# Changing a minibinder against a bacterial SCP2 domain protein

The target is a bacterial protein containing an SCP2 domain, a fold commonly associated with lipid binding.

Target sequence, which may be one domain of the protein: MDFPSLEFVEALQASLNENPAFAKASEWSDVKVLLCLGDERYWLKLYGGKVIDVMAYYPMANPLGWDYMISAPLETWRRLGDGSEAQGHLLDSGSISIDGNLMQANRLYEATHQMLLAFRQLLADN

The starting design is a 65-residue minibinder: GGFNMTEEEEIKLSYLLARIRFYEAVKSGEIEEPPDNEKAKKFIEEKLKELKEDLKKLLEKLKKQ

Structure prediction before any mutation:
Amino acid sequence: MDFPSLEFVEALQASLNENPAFAKASEWSDVKVLLCLGDERYWLKLYGGKVIDVMAYYPMANPLGWDYMISAPLETWRRLGDGSEAQGHLLDSGSISIDGNLMQANRLYEATHQMLLAFRQLLADN
Amino acid sequence: GGFNMTEEEEIKLSYLLARIRFYEAVKSGEIEEPPDNEKAKKFIEEKLKELKEDLKKLLEKLKKQ
């Protein structure tokens, strides 16, 4: 499937919704997350251990806003997919950046790692 | 947390705790994080030591407030 694309983010949603570790790490979540794949922005609603909605993000078309964003250039996401760097290292170095409501982002730090692991696997299997 | 923390201190504390928990989970095998090689294992050990020292320093600072 194409990358980046809404189809890819929907596959990520499906993978996470079948992932018990993600469900446990996000079981109390009620957040709106922007996933920025270079210039392509995707909105994800995390609620009760699941990704319950995803959409391409346009500020004027989405009145709900977002709580925090996870962003990086496309090349950084491709490095995640080829397995050459640990995702913890990409987050620690700021190569993948998190901004916005940092307390909510920190509470969901493990859920974010599960999302990055699923993201890596989808790219590797594609 | 500590007494009378600023919002910035609360964010820093929460981040340290989240990262320590994560790297402990990777070290124990509870969470898989490739690549899984000796270089990566050394990085995790060194990072945990650094994070725990940072946590100790922050808690000592908060107790003095």
């Amino acid at each position: 499937m194409d990358f980046p694309s809404l189809e890819f983010v929907e596959a990520l949603q499906a993978s996470l919704n079948e992932n018990p570790a993600f469900a446990k790490a996000s079981e109390w979540s009620d957040v709106k997350v922007l996933l920025c794949l270079g210039d392509e922005r995707y909105w994800l609603k995390l609620y009760g251990g699941k990704v319950i909605d995803v959409m391409a993000y346009y500020p004027m078309a989405n009145p709900l806003g977002w709580d925090y964003m996870i962003s990086a250039p496309l090349e950084t996401w491709r490095r995640l997919g080829d397995g050459s760097e640990a995702q913890g290292h990409l987050l620690d170095s700021g190569s993948i950046s998190i901004d916005g409501n940092l307390m909510q982002a920190n509470r969901l730090y493990e859920a974010t790692h599960q999302m990055l692991l699923a993201f890596r696997q989808l790219l590797a299997d594609n | 947390g500590g007494f009378n923390m600023t919002e910035e201190e609360e964010i820093k504390l929460s981040y340290l705790l989240a990262r320590i928990r994560f790297y402990e989970a990777v070290k124990s095998g509870e969470i898989e994080e490739p690549p899984d090689n000796e270089k990566a294992k050394k990085f995790i050990e060194e990072k945990l030591k650094e994070l725990k020292e940072d946590l100790k320093k922050l808690l000592e600072k908060l107790k003095k407030q």

The site on the target includes a loop, G83 to A86, and helical surface between Q87 and R120. It mixes hydrophobic residues such as L102, M103, Y109 and L117 with charged ones such as D92, E110 and R120. The binder meets it with its first helix, the following loop and part of its second helix.

Every structure and binding outcome here comes from computation, and none from measurement. Each candidate is made from the working design, the best so far, and compared with it.

## I31->A and P34->N

Both changes fall in the binder's loop. I31 rests against the target's E110, while P34 lies against the target's L117 and R120 and hydrogen-bonds to R120 through its backbone.

With I31->A and P34->N on the binder, predicted affinity falls sharply, and the starting design stays. The candidate cannot be placed reliably on the target, so its contacts are unknown. Alanine offers less hydrophobic surface and asparagine lacks proline's rigidity, so either could be responsible.

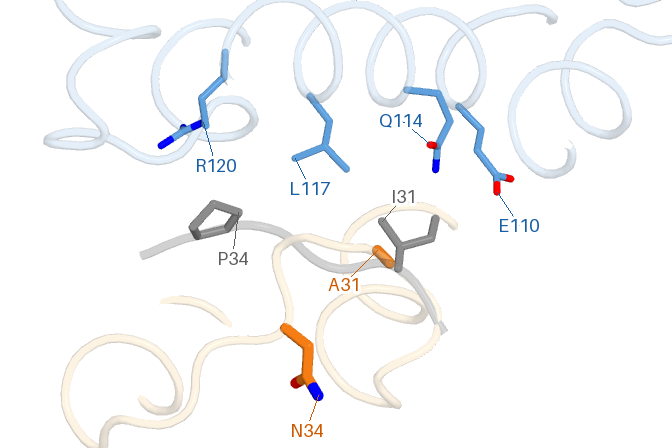
I31->A and P34->N are laid onto the earlier pose near E110, L117 and R120, with old side chains gray, new ones orange and target residues blue. Throughout, dashed lines are the polar contacts of just the one model drawn; the discussion ignores those that don't recur across predictions.

## R19->F

R19, on the binder's first helix, forms a salt bridge with the target's D92 and leans on its Y109.

The R19->F variant is predicted to bind much less strongly than the working design, and no dependable complex emerges. Phenylalanine might suit a neighboring tyrosine, but it cannot pair with an aspartate, and that lost charge pairing probably matters.

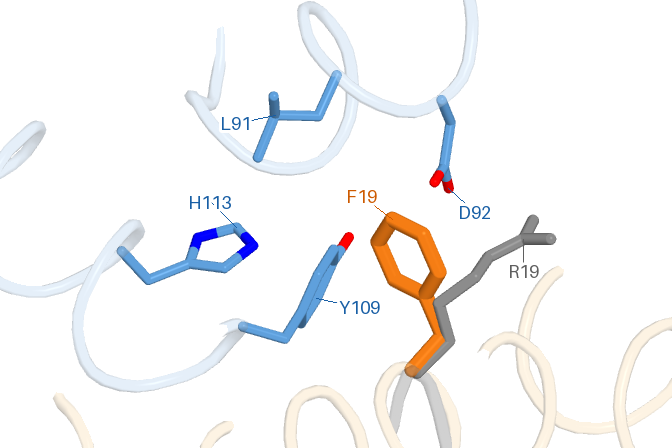
R19->F is laid onto the earlier pose beside the target's D92 and Y109.

## S14->N and R21->H

On the binder's first helix, S14 touches the target's M103 and hydrogen-bonds to its N106. R21 forms a salt bridge with the target's E110.

If S14->N and R21->H are engineered in, the target is expected to find a far looser partner. The binding arrangement is uncertain. Asparagine may be too large for serine's place, and the shorter, mostly neutral histidine is a poor substitute in a salt bridge, but the two effects cannot be separated.

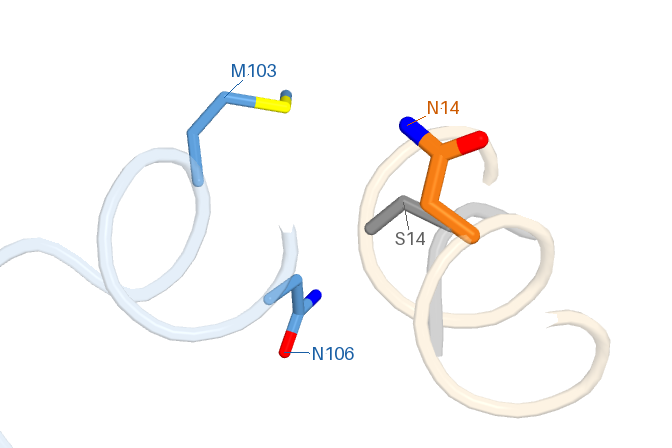
S14->N is shown with the target's M103 and N106.

## P34->T

This candidate changes only the binder's loop proline, which lies against the target's L117 and R120.

If P34->T goes ahead, the working design is predicted to remain the better binder. The candidate has no trustworthy placement. Threonine, like asparagine earlier, frees a backbone that proline restrains, which suggests that the ring helps shape the loop.

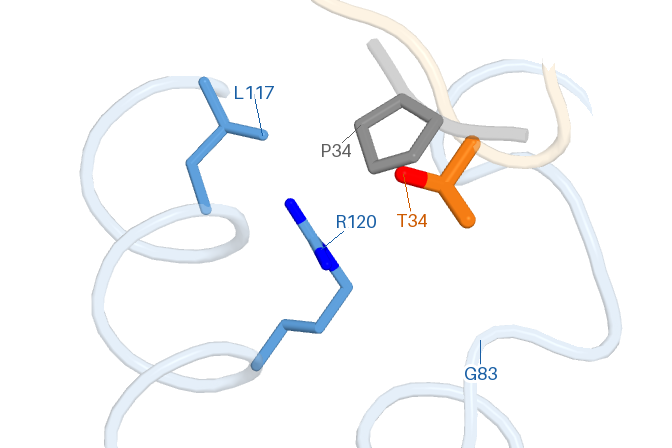
P34->T is shown with the target's G83, L117 and R120.

## E33->L

E33, in the binder's loop, touches the target's A86 and Q87 and hydrogen-bonds to the backbone of Q87 and G88.

With E33->L, computed affinity decreases relative to the working design, and the modelled complex is unreliable. Leucine cannot make glutamate's side-chain hydrogen bonds, and it may offer too little in exchange.

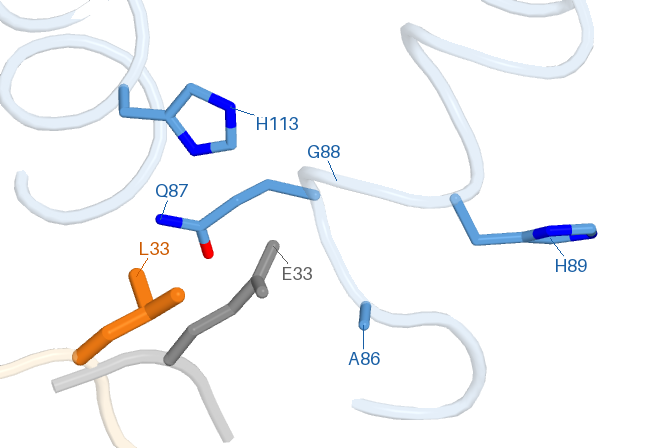
E33->L is shown with the target's A86, Q87, G88 and H89.

## P35->Y

The binder's P35 sits against E85 and A86 in the target's loop.

In the predictions, the P35->Y variant seems to bind much more weakly than the working design, with no well-defined position on the target. Tyrosine may crowd the place where the two loops meet, or the binder may miss proline's stiffness.

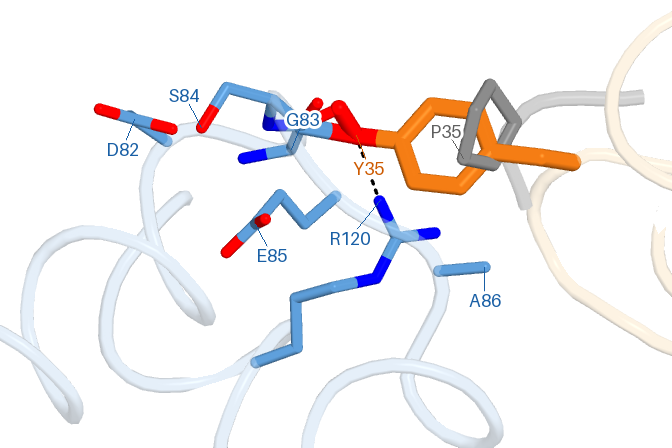
P35->Y is shown beside the target's loop from D82 to A86.

## Y23->L

Y23, on the binder's first helix, hydrogen-bonds to the target's D92 and the backbone of its G88.

Engineering in Y23->L is expected to give the target a much looser partner, and the new contacts cannot be established. Leucine removes both the hydroxyl and the flat aromatic ring, so this candidate cannot tell us which matters.

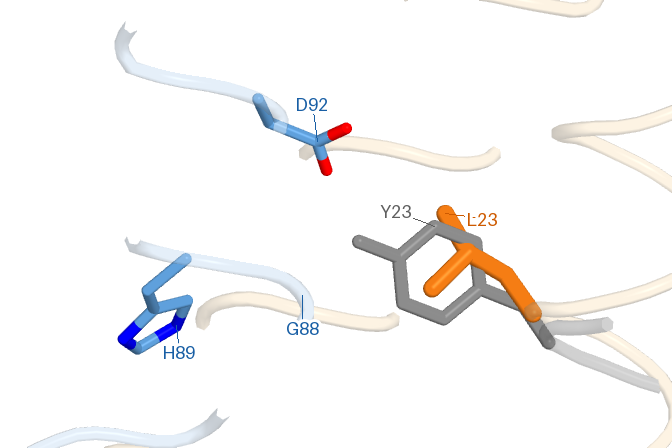
Y23->L is shown with the target's G88, H89 and D92.

## E10->D

E10, on the binder's first helix, only grazes the target's M103.

If E10->D goes ahead, the working design is predicted to be roughly matched, and the change is not kept. D10 settles against M103. The charge is preserved and the position is peripheral, which probably explains the lack of effect.

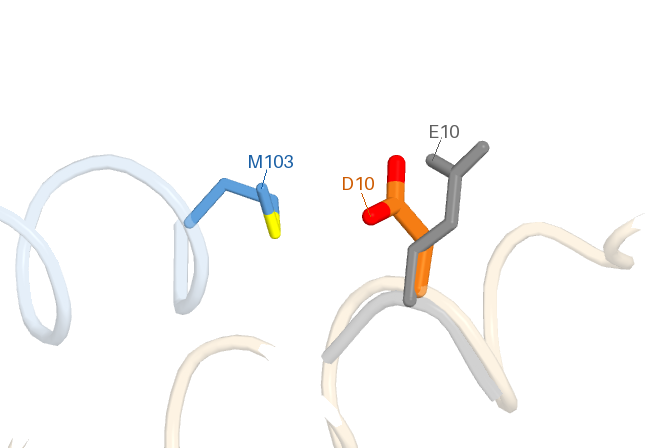
E10->D is shown with the target's M103.

## E33->W

This candidate puts tryptophan in place of the binder's E33, which touches the target's A86 and Q87 and hydrogen-bonds to the backbone of Q87 and G88.

With E33->W, predicted affinity rises sharply, and this becomes the working design. W33 lies against the target's G88. Glycine has no side chain, so it leaves exposed backbone that a broad, flat ring may cover better than leucine can. Evidently glutamate's hydrogen bonds are replaceable.

Contacts also shift along the binder's first helix. A18 now touches the target's N106, R19 hydrogen-bonds to N106, and F22 reaches E110. Meanwhile Y15 loses the target's N106 and Y109, and A18 loses Y109. The gain may therefore extend beyond the new ring.

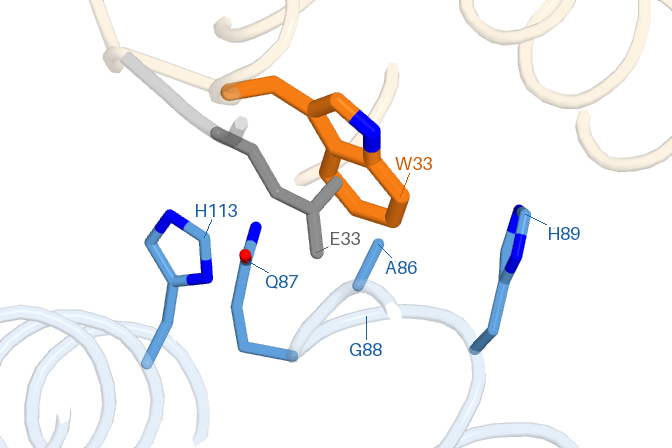
E33->W is shown with the target's A86, Q87, G88 and H89.

## E32->T and F43->T

In the working design, the backbone of loop residue E32 hydrogen-bonds to the target's H113. F43, on the binder's second helix, lies against the target's H89 and D92.

The variant with E32->T and F43->T is predicted to bind far less strongly, and its placement is doubtful. Threonine's branched side chain could alter the loop at 32 or leave a gap at 43. This pair cannot distinguish those possibilities.

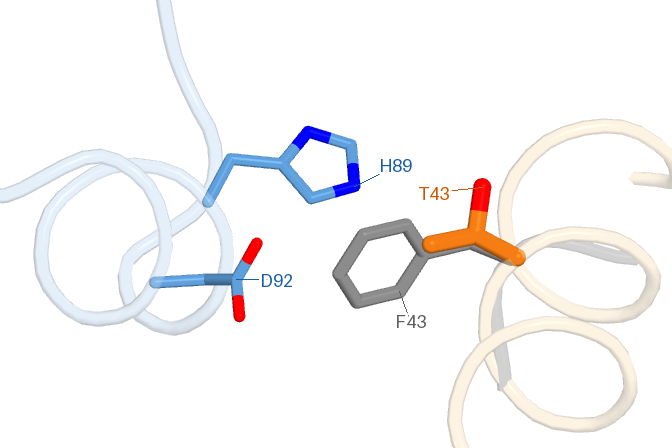
F43->T is laid onto the earlier pose beside the target's H89 and D92.

## I31->M and E32->K

These neighbors in the binder's loop reach the same target helix: I31 touches E110, and the backbone of E32 bonds to H113.

With I31->M and E32->K engineered in, the target is expected to find a much looser partner. No reliable complex is available to explain it. A more flexible side chain at 31 or the reversed charge at 32 might unsettle the loop.

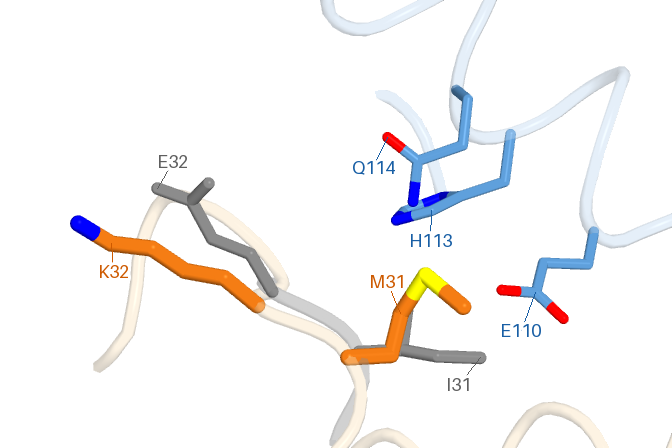
I31->M and E32->K are laid onto the earlier pose near the target's E110, H113 and Q114.

## S14->Q and F43->N

The binder's S14 touches the target's M103 and hydrogen-bonds to N106, while the binder's F43 meets H89 and D92.

If S14->Q and F43->N go ahead, the working design is predicted to stay far ahead. The candidate's contacts are unresolved. Glutamine adds bulk at 14 and asparagine removes a ring at 43, and either might disturb the fit.

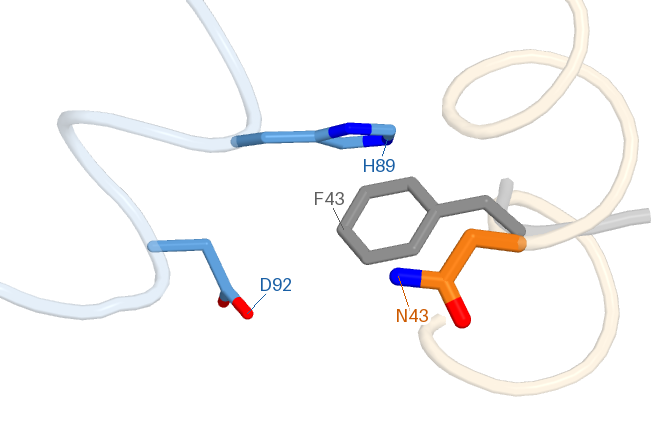
F43->N is laid onto the earlier pose beside the target's H89 and D92.

## F43->Q

Here the binder's F43, which rests on the target's H89 and D92, changes alone.

With F43->Q, computed affinity drops steeply, and there is no convincing bound arrangement. Glutamine could in principle hydrogen-bond to either target residue, but that apparently does not replace the ring's broad contact.

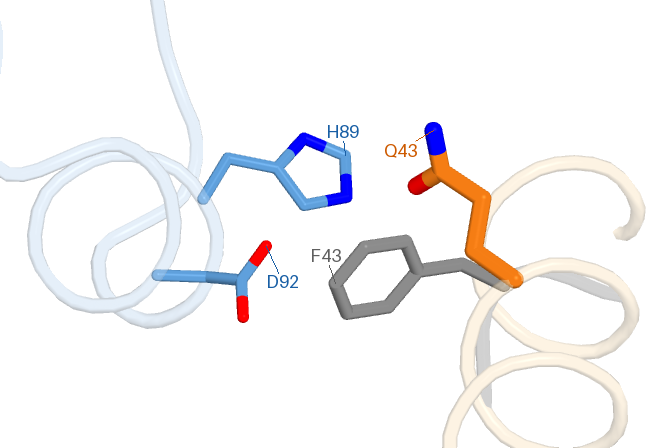
F43->Q is laid onto the earlier pose beside the target's H89 and D92.

## F43->L

Leucine now replaces the binder's F43, keeping a hydrophobic side chain opposite the target's H89 and D92.

The F43->L variant is predicted to bind much less strongly, again without a dependable placement. Hydrophobicity alone seems insufficient. All the replacements tried here lack an aromatic ring, so phenylalanine's size and flat face are the likely assets.

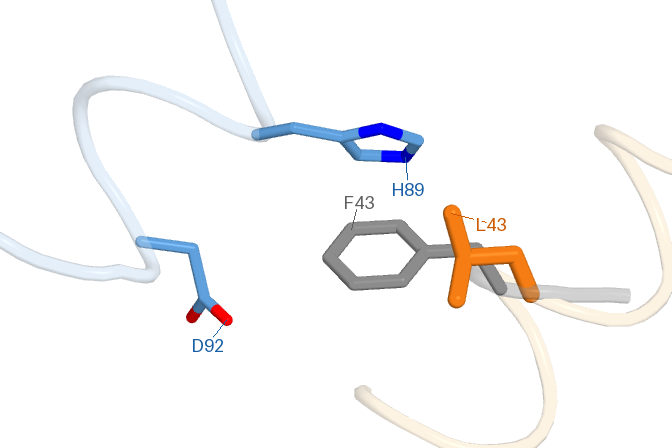
F43->L is laid onto the earlier pose beside the target's H89 and D92.

## F22->A and Y23->F

On the binder's first helix, F22 contacts the target's Y109, E110 and H113. Y23, in the current working design, only brushes the target's D92 and Y109.

If F22->A and Y23->F are engineered in, the target is expected to find a tighter partner. Both changes join W33 in the working design. A22 keeps contact with the target's Y109, and F23 just reaches D92. The binder's Y15 regains the target's N106 and Y109, and A18 regains Y109. The hydrogen bonds from the binder's R19 to N106 and E32 to H113 disappear.

Less bulk at 22 may let the helix settle against Y109. F23 retains the ring that leucine lacked, and drops a hydroxyl that was no longer bonding to the target. Neither change is tested alone, so the credit belongs to the pair.

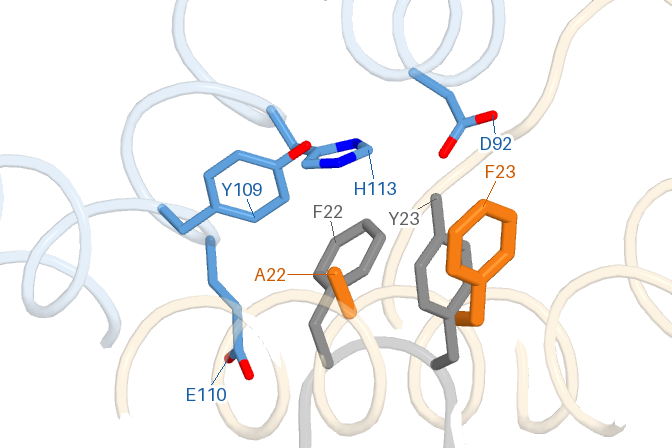
F22->A and Y23->F are shown with the target's D92, Y109, E110 and H113.

## P35->K

The binder's P35 now makes only light contact with the target's loop from G83 to A86.

If P35->K goes ahead, the working design is predicted to be much the better binder. The candidate's position is uncertain, and such light contacts do not explain so large a loss. Since tyrosine also fares poorly here, proline probably serves to shape the binder's loop.

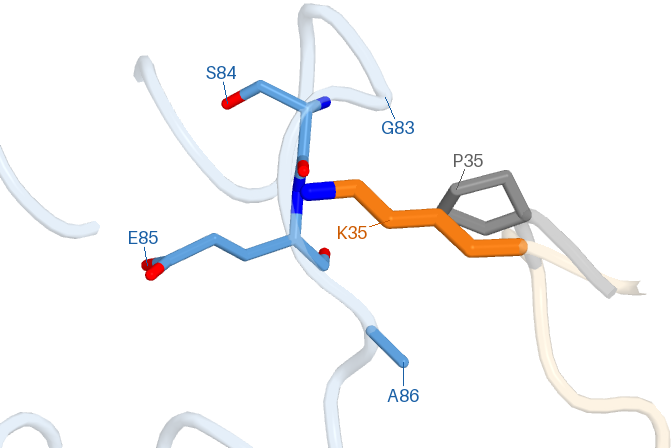
P35->K is laid onto the earlier pose beside the target's G83, S84, E85 and A86.

## A18->V and R21->V

On the binder's first helix, A18 nestles against the target's N106 and Y109, and R21 forms its salt bridge with E110.

With A18->V and R21->V, predicted affinity decreases greatly, and no credible complex results. Added bulk at 18, the lost salt bridge at 21 and valine's low preference for helices could all contribute.

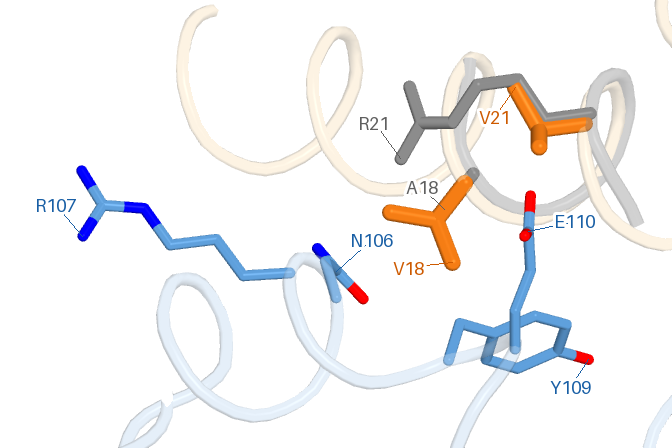
A18->V and R21->V are laid onto the earlier pose near the target's N106, Y109 and E110.

## A18->L

This candidate enlarges only the binder's A18, which faces the target's N106 and Y109.

The A18->L variant is predicted to bind far more weakly than the working design, and cannot be positioned with confidence. Leucine is comfortable in helices, so crowding is the likelier cause, and it would fit the valine result too.

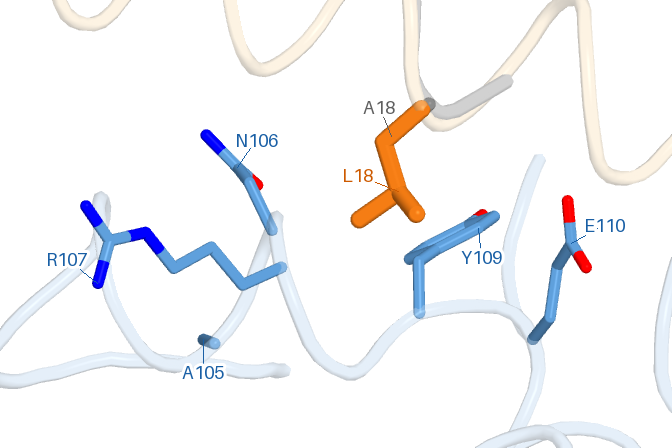
A18->L is laid onto the earlier pose near the target's N106, Y109 and E110.

## The final design

The best design carries F22->A, Y23->F and E33->W. It is predicted to bind far better than the start, and its interface is modelled with confidence.

Final sequence: GGFNMTEEEEIKLSYLLARIRAFEAVKSGEIEWPPDNEKAKKFIEEKLKELKEDLKKLLEKLKKQ

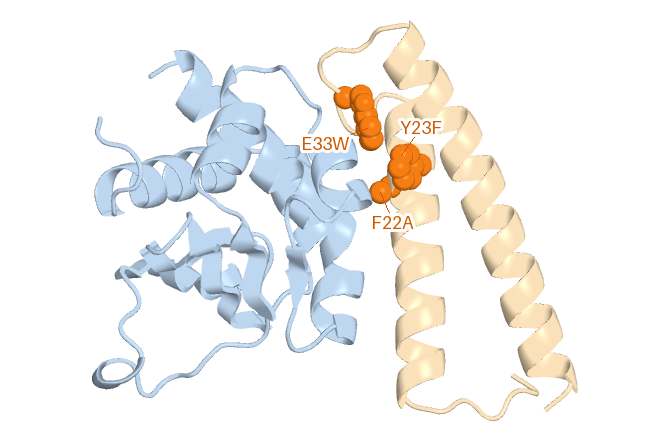
The final complex shows the target in pale blue and the binder in pale orange, with side chains that differ from the start as orange spheres.

## What this target wants from a binder

The predictions favor a first helix that lies close to the target's M103, N106 and Y109. The binder's I11 and Y15 supply contact surface, though neither is varied, and S14 hydrogen-bonds to N106. Position 18 appears to need a small side chain. Alanine at 22 is favored in combination with phenylalanine at 23.

Positive binder residues meet the target's acids: R19 and K47 pair with D92, and R21 with E110. The evidence is clearest for R19, since R21 changes only in pairs and K47 is untested.

Around the target's G88 and H89, the predictions favor aromatic rings, with tryptophan at binder position 33 and phenylalanine at 43. They also favor keeping the loop prolines, P35 and P34, the latter lying against the target's L117 and R120. The binder's I31 and E32 add loop contacts, but their separate importance is unresolved.

The changes to avoid, on these predictions, are added bulk at 18, loss of the charge at 19, replacement of either proline, and leucine where a ring is favored at 23, 33 or 43.